Student: The target is a peptide ABC transporter permease from the Alteromonas/Salinimonas group, possibly just one domain: MTDLVLLDNLTHKDLRVVTRYSADFGDNIASTLTFPTEFANVEKEYPILLHKSPQSSQFQAVALFGLERGENLFLSESSPLTNHCGSWQASYVPAMIAKGPFVIGMHNNGNGQPNAMIHIDMDSPRINQSEGKAVFLPHGGNSDYLNHVSRLLGTIHDGMQSSAAMYAAFEKYDLIEPLSIDITLINGDAVRIGGHYTISEEKLAQLPAHALFELNQNGFLQGAFLIVASLTNMRKLIDMKNARLQNANY

The starting nanobody, numbered sequentially along its chain, is: EVQLVESGGGLVQPGGSLRLSCAASGFTFSEEWMSWVRQAPGKGLEWIGRIDTDGSTNYNPSLKSLVTISRDNSKNTLYLQMNSLRAEDTATYYCARDLIYYDDDWGYVQRFFFYWGQGTTVTVSS

Predicted complex (target, then binder):
Amino acid sequence: MTDLVLLDNLTHKDLRVVTRYSADFGDNIASTLTFPTEFANVEKEYPILLHKSPQSSQFQAVALFGLERGENLFLSESSPLTNHCGSWQASYVPAMIAKGPFVIGMHNNGNGQPNAMIHIDMDSPRINQSEGKAVFLPHGGNSDYLNHVSRLLGTIHDGMQSSAAMYAAFEKYDLIEPLSIDITLINGDAVRIGGHYTISEEKLAQLPAHALFELNQNGFLQGAFLIVASLTNMRKLIDMKNARLQNANY
Amino acid sequence: EVQLVESGGGLVQPGGSLRLSCAASGFTFSEEWMSWVRQAPGKGLEWIGRIDTDGSTNYNPSLKSLVTISRDNSKNTLYLQMNSLRAEDTATYYCARDLIYYDDDWGYVQRFFFYWGQGTTVTVSS
């Protein structure tokens, strides 16, 4: 259930949001939606794969956090012995995670142009009155945290607006190809990453000049290369998983 | 331009029924998850339920027995049937287009954007 409300500095003047990451906040997910506007940051630490749901003909990009359902290898483990709350083990947290309970919504009031406005999910377990970062300053101005959230939502909004054109351009030049990765973990378990797509390096290398110009002029060529470059992060995920498996033997 | 226009609101007696409609345009309606939300006077938005592209529904547990969401993809129209209405169901009712990522391989949903309409007002009173 979701209780989305317009964010308002009078109604929510005392609102706080818990910004740490853990399974208790629903952060135990194996991937997140990502957008071209953050690929340069995401590519440094996460594999970026393309996904097409069975109910849609549209591609979307995801950043991988783990190798199986509910696994987020970037969450630090909670321990009863240390009473440790989880944290995120990367320099960059993808915008869809870092935005927390905030969402941009377009509201048509019936008499004017629709407005993009920040809304908040009041059912989020991150919502608090005493713990976490203040959303507003005492006089009603935006906190540094809210300014940071606004930039994250802008990244999502701008990326959303450009992504359909980018994927259409990739399809126009037949750049998208299926990806399947078979993994054997140190405990002998087999994991298969399938149902995903990537950019063909071979077809990128064979693009004619007019295609390169079109892709580059719109910023899509960079997006294609960042997706390809991100795949080296698959080894990072495998190493993180194997390290956890070895630690569990102690 | 995405437009969502609700209609069918009005005055209804307690215990009565009402069917709301939402005319959608500016996107491919048949490929989107759609929702109903409401706002009672002086309260925040309350989620009523969602319908996906194949007609599967999920409802707010507190409203599940009172409401039915349906869609007609050939008319780009979303419907909300409400029964056994009470004074506390007095609200402005909005349809919403949820932009979500659905990962059926790993079984989770992420909302990243939404649109909601101008609303239609329902008053439940004698």

Tutor: All structures and outcomes here are a model's predictions, plausible but untested by experiment.

Student: What does Tyr108→Lys + Arg111→Lys + Phe114→Ile do in the binder's CDR3 loop?

Tutor: The modelled interaction gets much weaker, so the starting design remains our reference. There, Tyr108 hydrogen-bonds to target Ser31, Arg111 touches target Thr2 and Leu4, and Phe114 nestles among target Leu4, Val103, Ile104, Gly105 and His119. Losing the rings may be costly, but the candidate cannot be placed reliably.

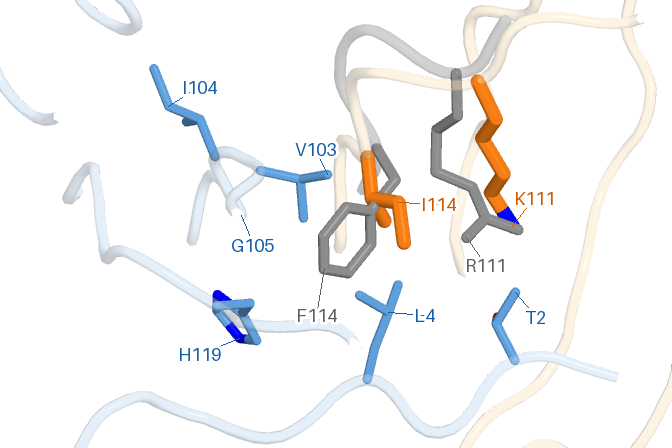
Phe114→Ile and Arg111→Lys near target Thr2, Leu4 and Val103, with old side chains gray, new ones orange and target residues blue. Only one of the repeated predictions is pictured each time, with dashes for its possible hydrogen bonds; the text goes by what most predictions agree on, which may be fewer bonds.

Student: What about Tyr101→Phe + Phe113→Arg, also in CDR3?

Tutor: The predicted interaction weakens, with no dependable structure. The reference's Tyr101 hydrogen-bonds to target His51, while Phe113 rests against target Ile104, Met106, His157 and Met160. That largely hydrophobic patch probably suits a charged arginine poorly.

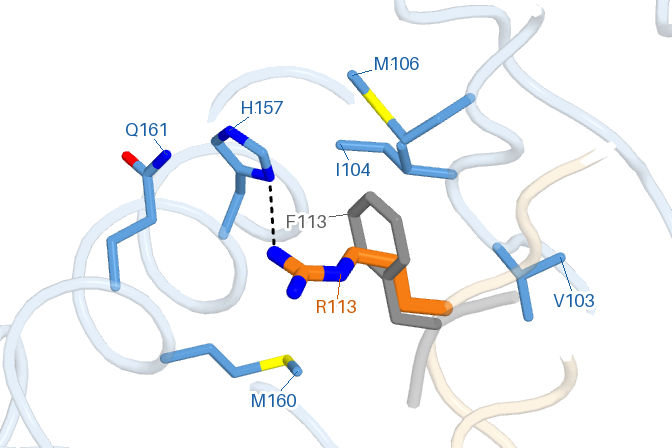
Phe113→Arg beside target Ile104, Met106, His157 and Met160.

Student: And Arg111→Pro + Phe113→Pro?

Tutor: Modelled binding is far weaker, and the geometry is uncertain. Besides removing the Phe113 ring, these substitutions restrict the backbone. They may distort the stretch where binder Phe114 forms backbone hydrogen bonds with target Ile104 and Met106.

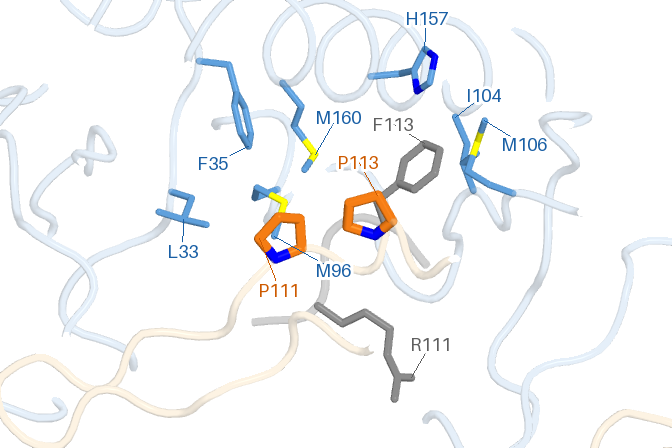
Phe113→Pro and Arg111→Pro with target Met96, Ile104 and Met106.

Student: How does Phe113→Ile + Tyr115→Arg fare?

Tutor: It weakens the modelled interaction. Isoleucine may cover the hydrophobic patch less fully, and arginine replaces a CDR3 ring lying against target Met106. Without a trustworthy placement, both explanations are tentative.

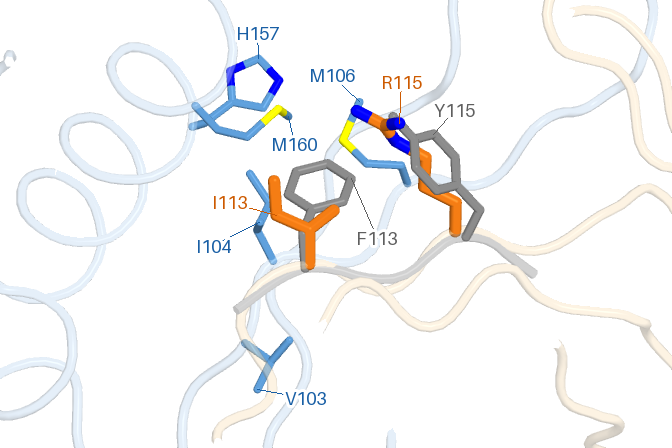
Phe113→Ile and Tyr115→Arg near target Ile104, Met106 and Met160.

Student: What happens with Glu31→Lys + Tyr101→Thr?

Tutor: Predicted binding gets weaker. Binder position 31, in CDR1, only grazes the target either way. Tyr101, however, fits against target Leu33, His51, Gln60 and Val62, a surface that threonine hardly reaches. Binder Leu99 and Tyr108 also lose contacts, so reduced packing is a likely cause.

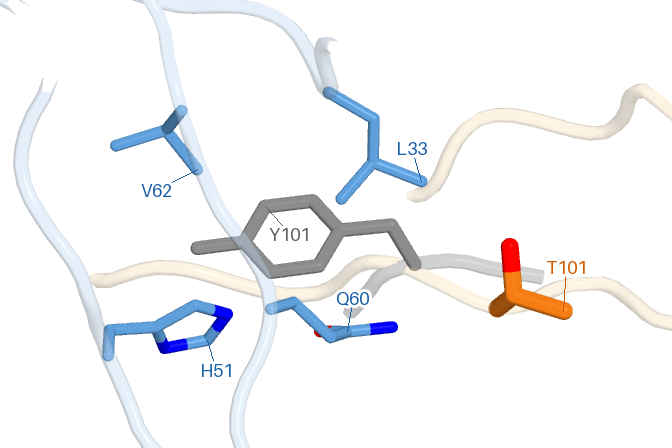
Tyr101→Thr beside target Leu33, His51, Gln60 and Val62.

Student: And Gly107→Gln + Phe112→Met + Tyr115→Thr in CDR3?

Tutor: The modelled interaction is weaker, and the new contacts are unclear. In the reference, Gly107 only brushes target Arg69, but Phe112 occupies a hydrophobic pocket of target Leu33, Phe35, Met96, Ile156 and Met160. Flexible methionine may fill it less well, although any of the substitutions could contribute.

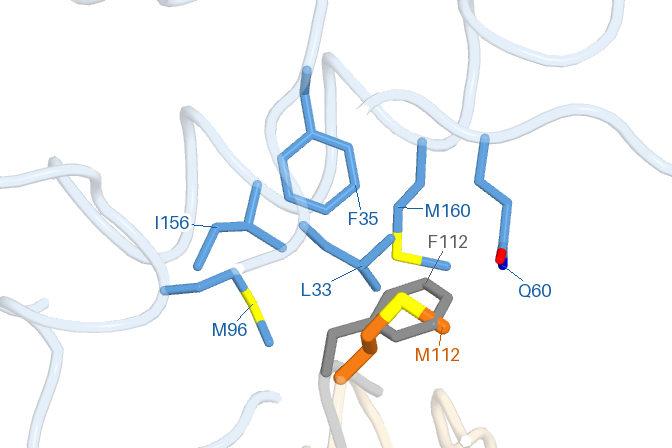
Phe112→Met among target Leu33, Phe35, Met96, Ile156 and Met160.

Student: What does Tyr101→Phe + Asp105→Phe do?

Tutor: The modelled interaction gets stronger, making this candidate the reference. Phe101 keeps tyrosine's packing without the hydrogen bond to target His51. Further along CDR3, Asp105 makes little contact, whereas Phe105 lies against target Ile193, Gly194 and His196 and bonds through its backbone to target Arg69. That added surface plausibly explains the gain, though the substitutions come together.

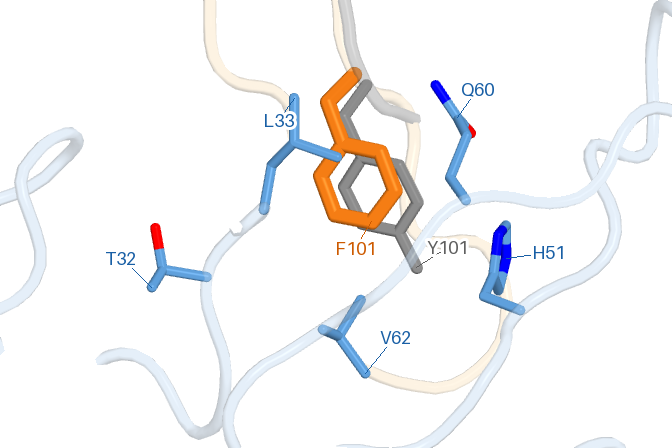
Tyr101→Phe beside target Leu33, His51, Gln60 and Val62.

Student: How about Asp103→His + Trp106→Phe in the same loop?

Tutor: Predicted strength is about the same, so the reference stays. His103 keeps aspartate's hydrogen bond to target Ser31, adds one to His196, and touches His51 and Val62. The smaller Phe106 retains target Ala30, Ser31, Leu67 and Glu68 but loses Leu64, Ile193 and His196. Gains and losses may cancel.

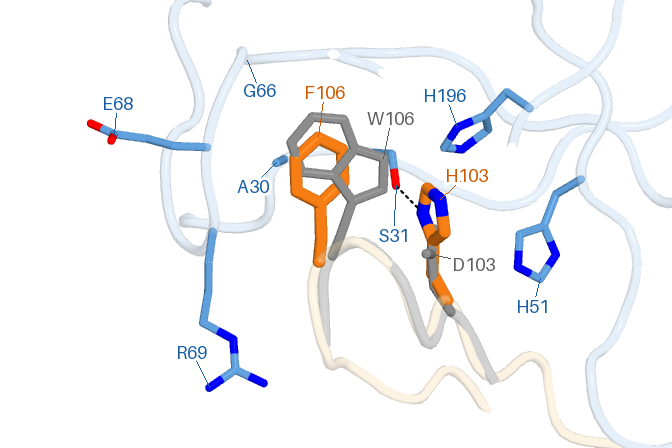
Trp106→Phe and Asp103→His near target Ala30, Ser31, His51 and His196.

Student: And Phe101→Tyr + Asp104→Leu + Arg111→Trp?

Tutor: The modelled interaction is essentially unchanged, and none is kept. Tyr101 regains its hydrogen bond to target His51, while Leu104 loses the one aspartate makes there. Trp111 reaches beyond target Leu4 to Thr2 and Val103, without a net benefit for the candidate.

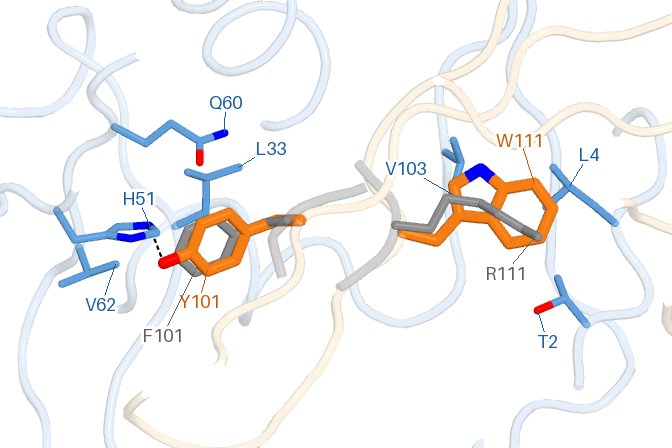
Phe101→Tyr and Arg111→Trp with target Thr2, Leu4, His51 and Val103.

Student: What comes of Gln110→Met + Phe112→Trp?

Tutor: A weaker predicted interaction. Gln110, in CDR3, hydrogen-bonds to target Thr32 and the backbone of Leu33, which methionine's side chain cannot reproduce. Trp112 still occupies the hydrophobic pocket, so the lost bonds are a plausible cause, though its bulk could also matter.

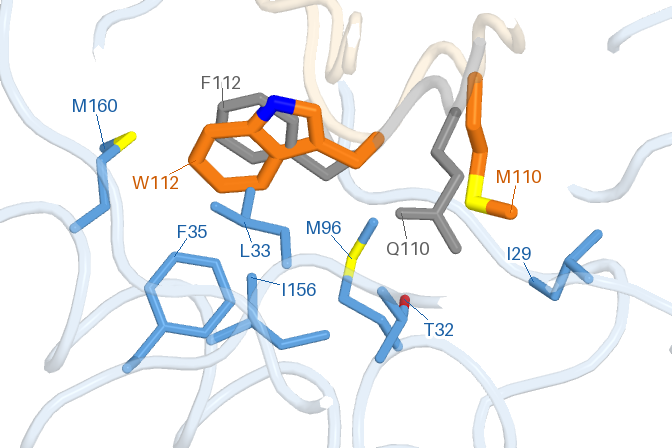
Phe112→Trp and Gln110→Met near target Thr32, Leu33, Phe35 and Met96.

Student: And Phe112→His + Phe114→Trp?

Tutor: This pair weakens modelled binding. His112 brings a polar ring into the pocket and loses target Phe35. Trp114 preserves the backbone bonds but loses target Val103 and His119. Phenylalanine seems the better fit at one or both sites.

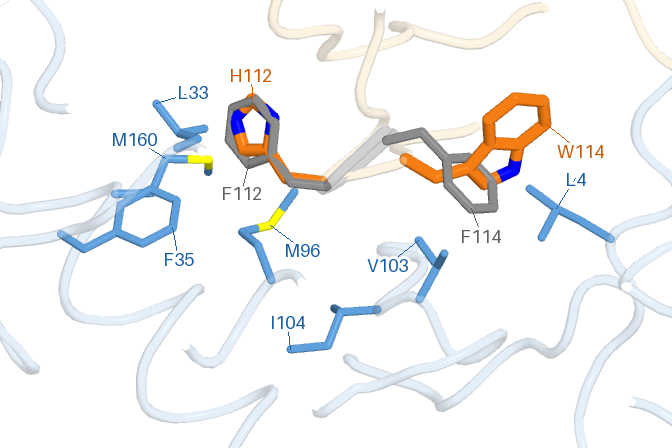
Phe114→Trp and Phe112→His with target Leu4, Phe35, Met96 and Val103.

Student: What about Ile100→Val + Tyr102→Glu + Arg111→Ile, all in CDR3?

Tutor: The predicted interaction strengthens, and this becomes the reference. Binder position 100 has no consistent target contact, Glu102 touches target Pro54 just as tyrosine does, and Ile111 only skims target Leu4, which arginine rests against. Binder Phe112 regains target Ile156, but other contacts disappear, so the contacts do not clearly explain the gain.

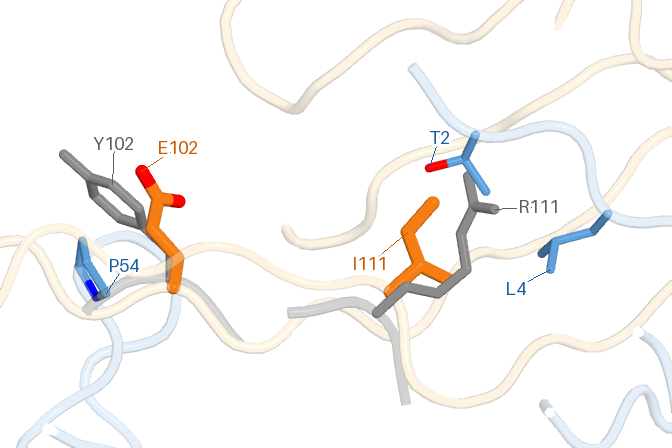
Arg111→Ile and Tyr102→Glu near target Thr2, Leu4 and Pro54.

Student: How does Glu102→Trp + Phe112→Pro compare?

Tutor: The modelled interaction becomes much weaker. Binder position 102 shifts from target Pro54 to Gln55, while Pro112 loses target Phe35 and Ile156. An underfilled pocket and a constrained backbone are likely contributors.

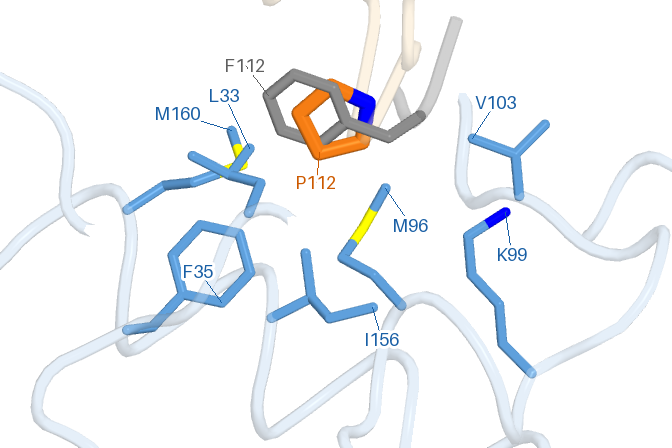
Phe112→Pro among target Leu33, Phe35, Met96, Ile156 and Met160.

Student: And Phe105→Trp + Tyr115→Val?

Tutor: Predicted binding weakens. Trp105 covers the same target residues as phenylalanine but loses the backbone bond to target Arg69, and binder Trp106 loses its hydrogen bond to target His196. Val115 still touches target Met106, though its smaller side chain may offer less surface.

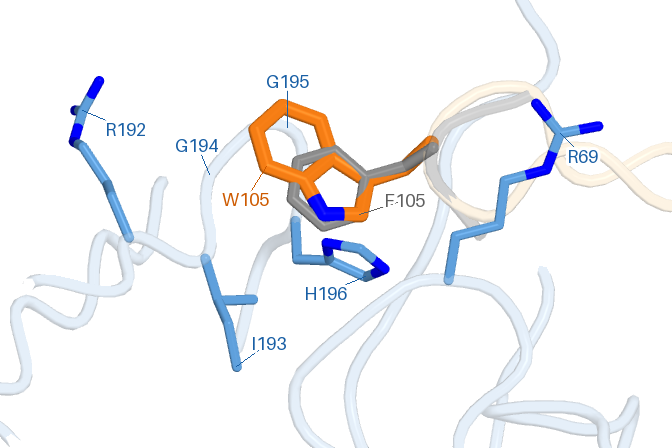
Phe105→Trp beside target Arg69, Ile193, Gly194 and His196.

Student: What does Phe101→Ile + Tyr115→Trp give?

Tutor: A far weaker modelled interaction, with no reliable bound arrangement. The reference's Phe101 lies against target Thr32, Leu33 and Val62, and its Tyr115 against target Met106. Together with the threonine candidate, this suggests that position 101 favors a ring, though Trp115 may share the blame.

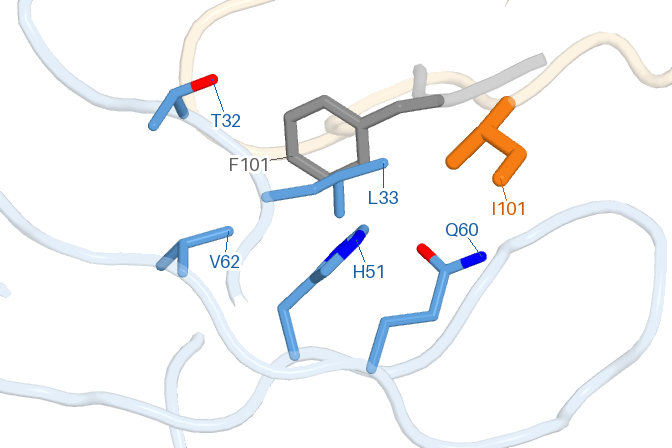
Phe101→Ile beside target Thr32, Leu33 and Val62.

Student: And Glu31→Ser + Trp106→Phe?

Tutor: The modelled interaction gets stronger, and both substitutions are kept. Binder Ser31 touches target Ser56, as glutamate does. Phe106 gives up target Ile193 and His196 but holds Ala30, Ser31, Leu64, Leu67 and Glu68. New hydrogen bonds from binder Glu102 to target Gln55 and binder Asp104 to target His51 may help. Phe106 also appears in an earlier neutral candidate, so it cannot take the credit alone.

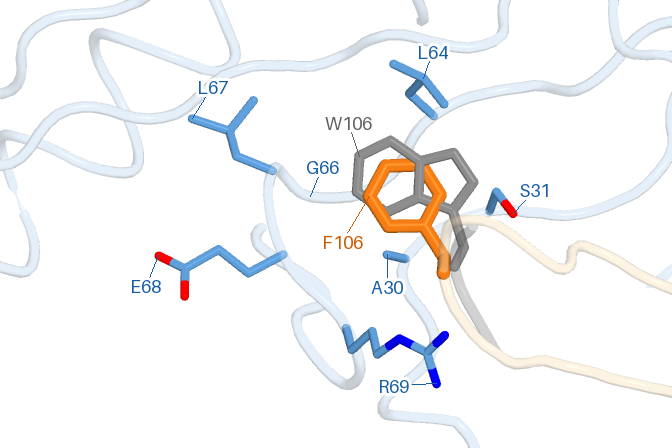
Trp106→Phe near target Ala30, Ser31, Leu64, Leu67 and Glu68.

Student: Which design comes out best overall?

Tutor: The one carrying Glu31→Ser + Ile100→Val + Tyr101→Phe + Tyr102→Glu + Asp105→Phe + Trp106→Phe + Arg111→Ile. Its modelled interaction is far stronger than the starting design's, with moderate confidence in the interface.

Its sequence is: EVQLVESGGGLVQPGGSLRLSCAASGFTFSSEWMSWVRQAPGKGLEWIGRIDTDGSTNYNPSLKSLVTISRDNSKNTLYLQMNSLRAEDTATYYCARDLVFEDDFFGYVQIFFFYWGQGTTVTVSS

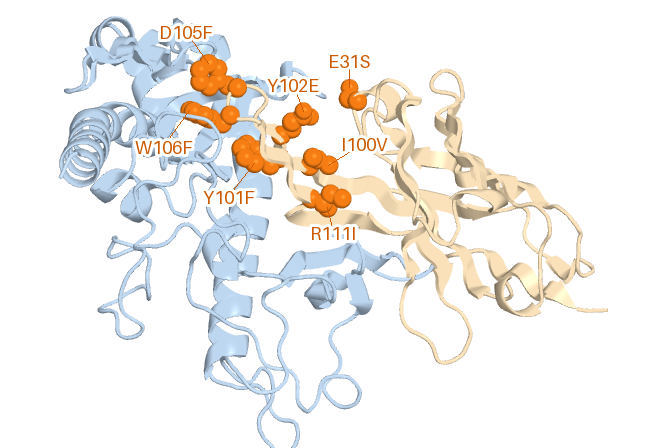
The final complex, with the target pale blue, the binder pale orange and side chains that differ from the start as orange spheres.

Student: What does this target want from a binder?

Tutor: The predictions favor an aromatic-rich CDR3. Binder Phe112 fills the pocket around target Phe35 and Met96, Phe113 covers target Ile104 and Met160, and Phe114 meets target Leu4 and Val103. The backbones of binder Phe114 and framework Trp116 pair with the target strand from Ile104 to Asn108.

They also favor a ring at binder position 101 near target Leu33, phenylalanine at 105 against target Ile193, an aromatic at 106 beside target Leu67, and tyrosine at 115 against target Met106. Around these, the binder's acidic residues 102 to 104 supply hydrogen bonds, and Gln110 seems worth keeping. Position 111 appears more permissive.

The predictions disfavor proline at binder positions 112 and 113, nonaromatic replacements at 101, and polar or charged side chains in the hydrophobic patches. Candidates with a bulkier tryptophan at 105, 112, 114 or 115 also fare worse. Because every candidate combines substitutions, these preferences for individual positions remain inferences.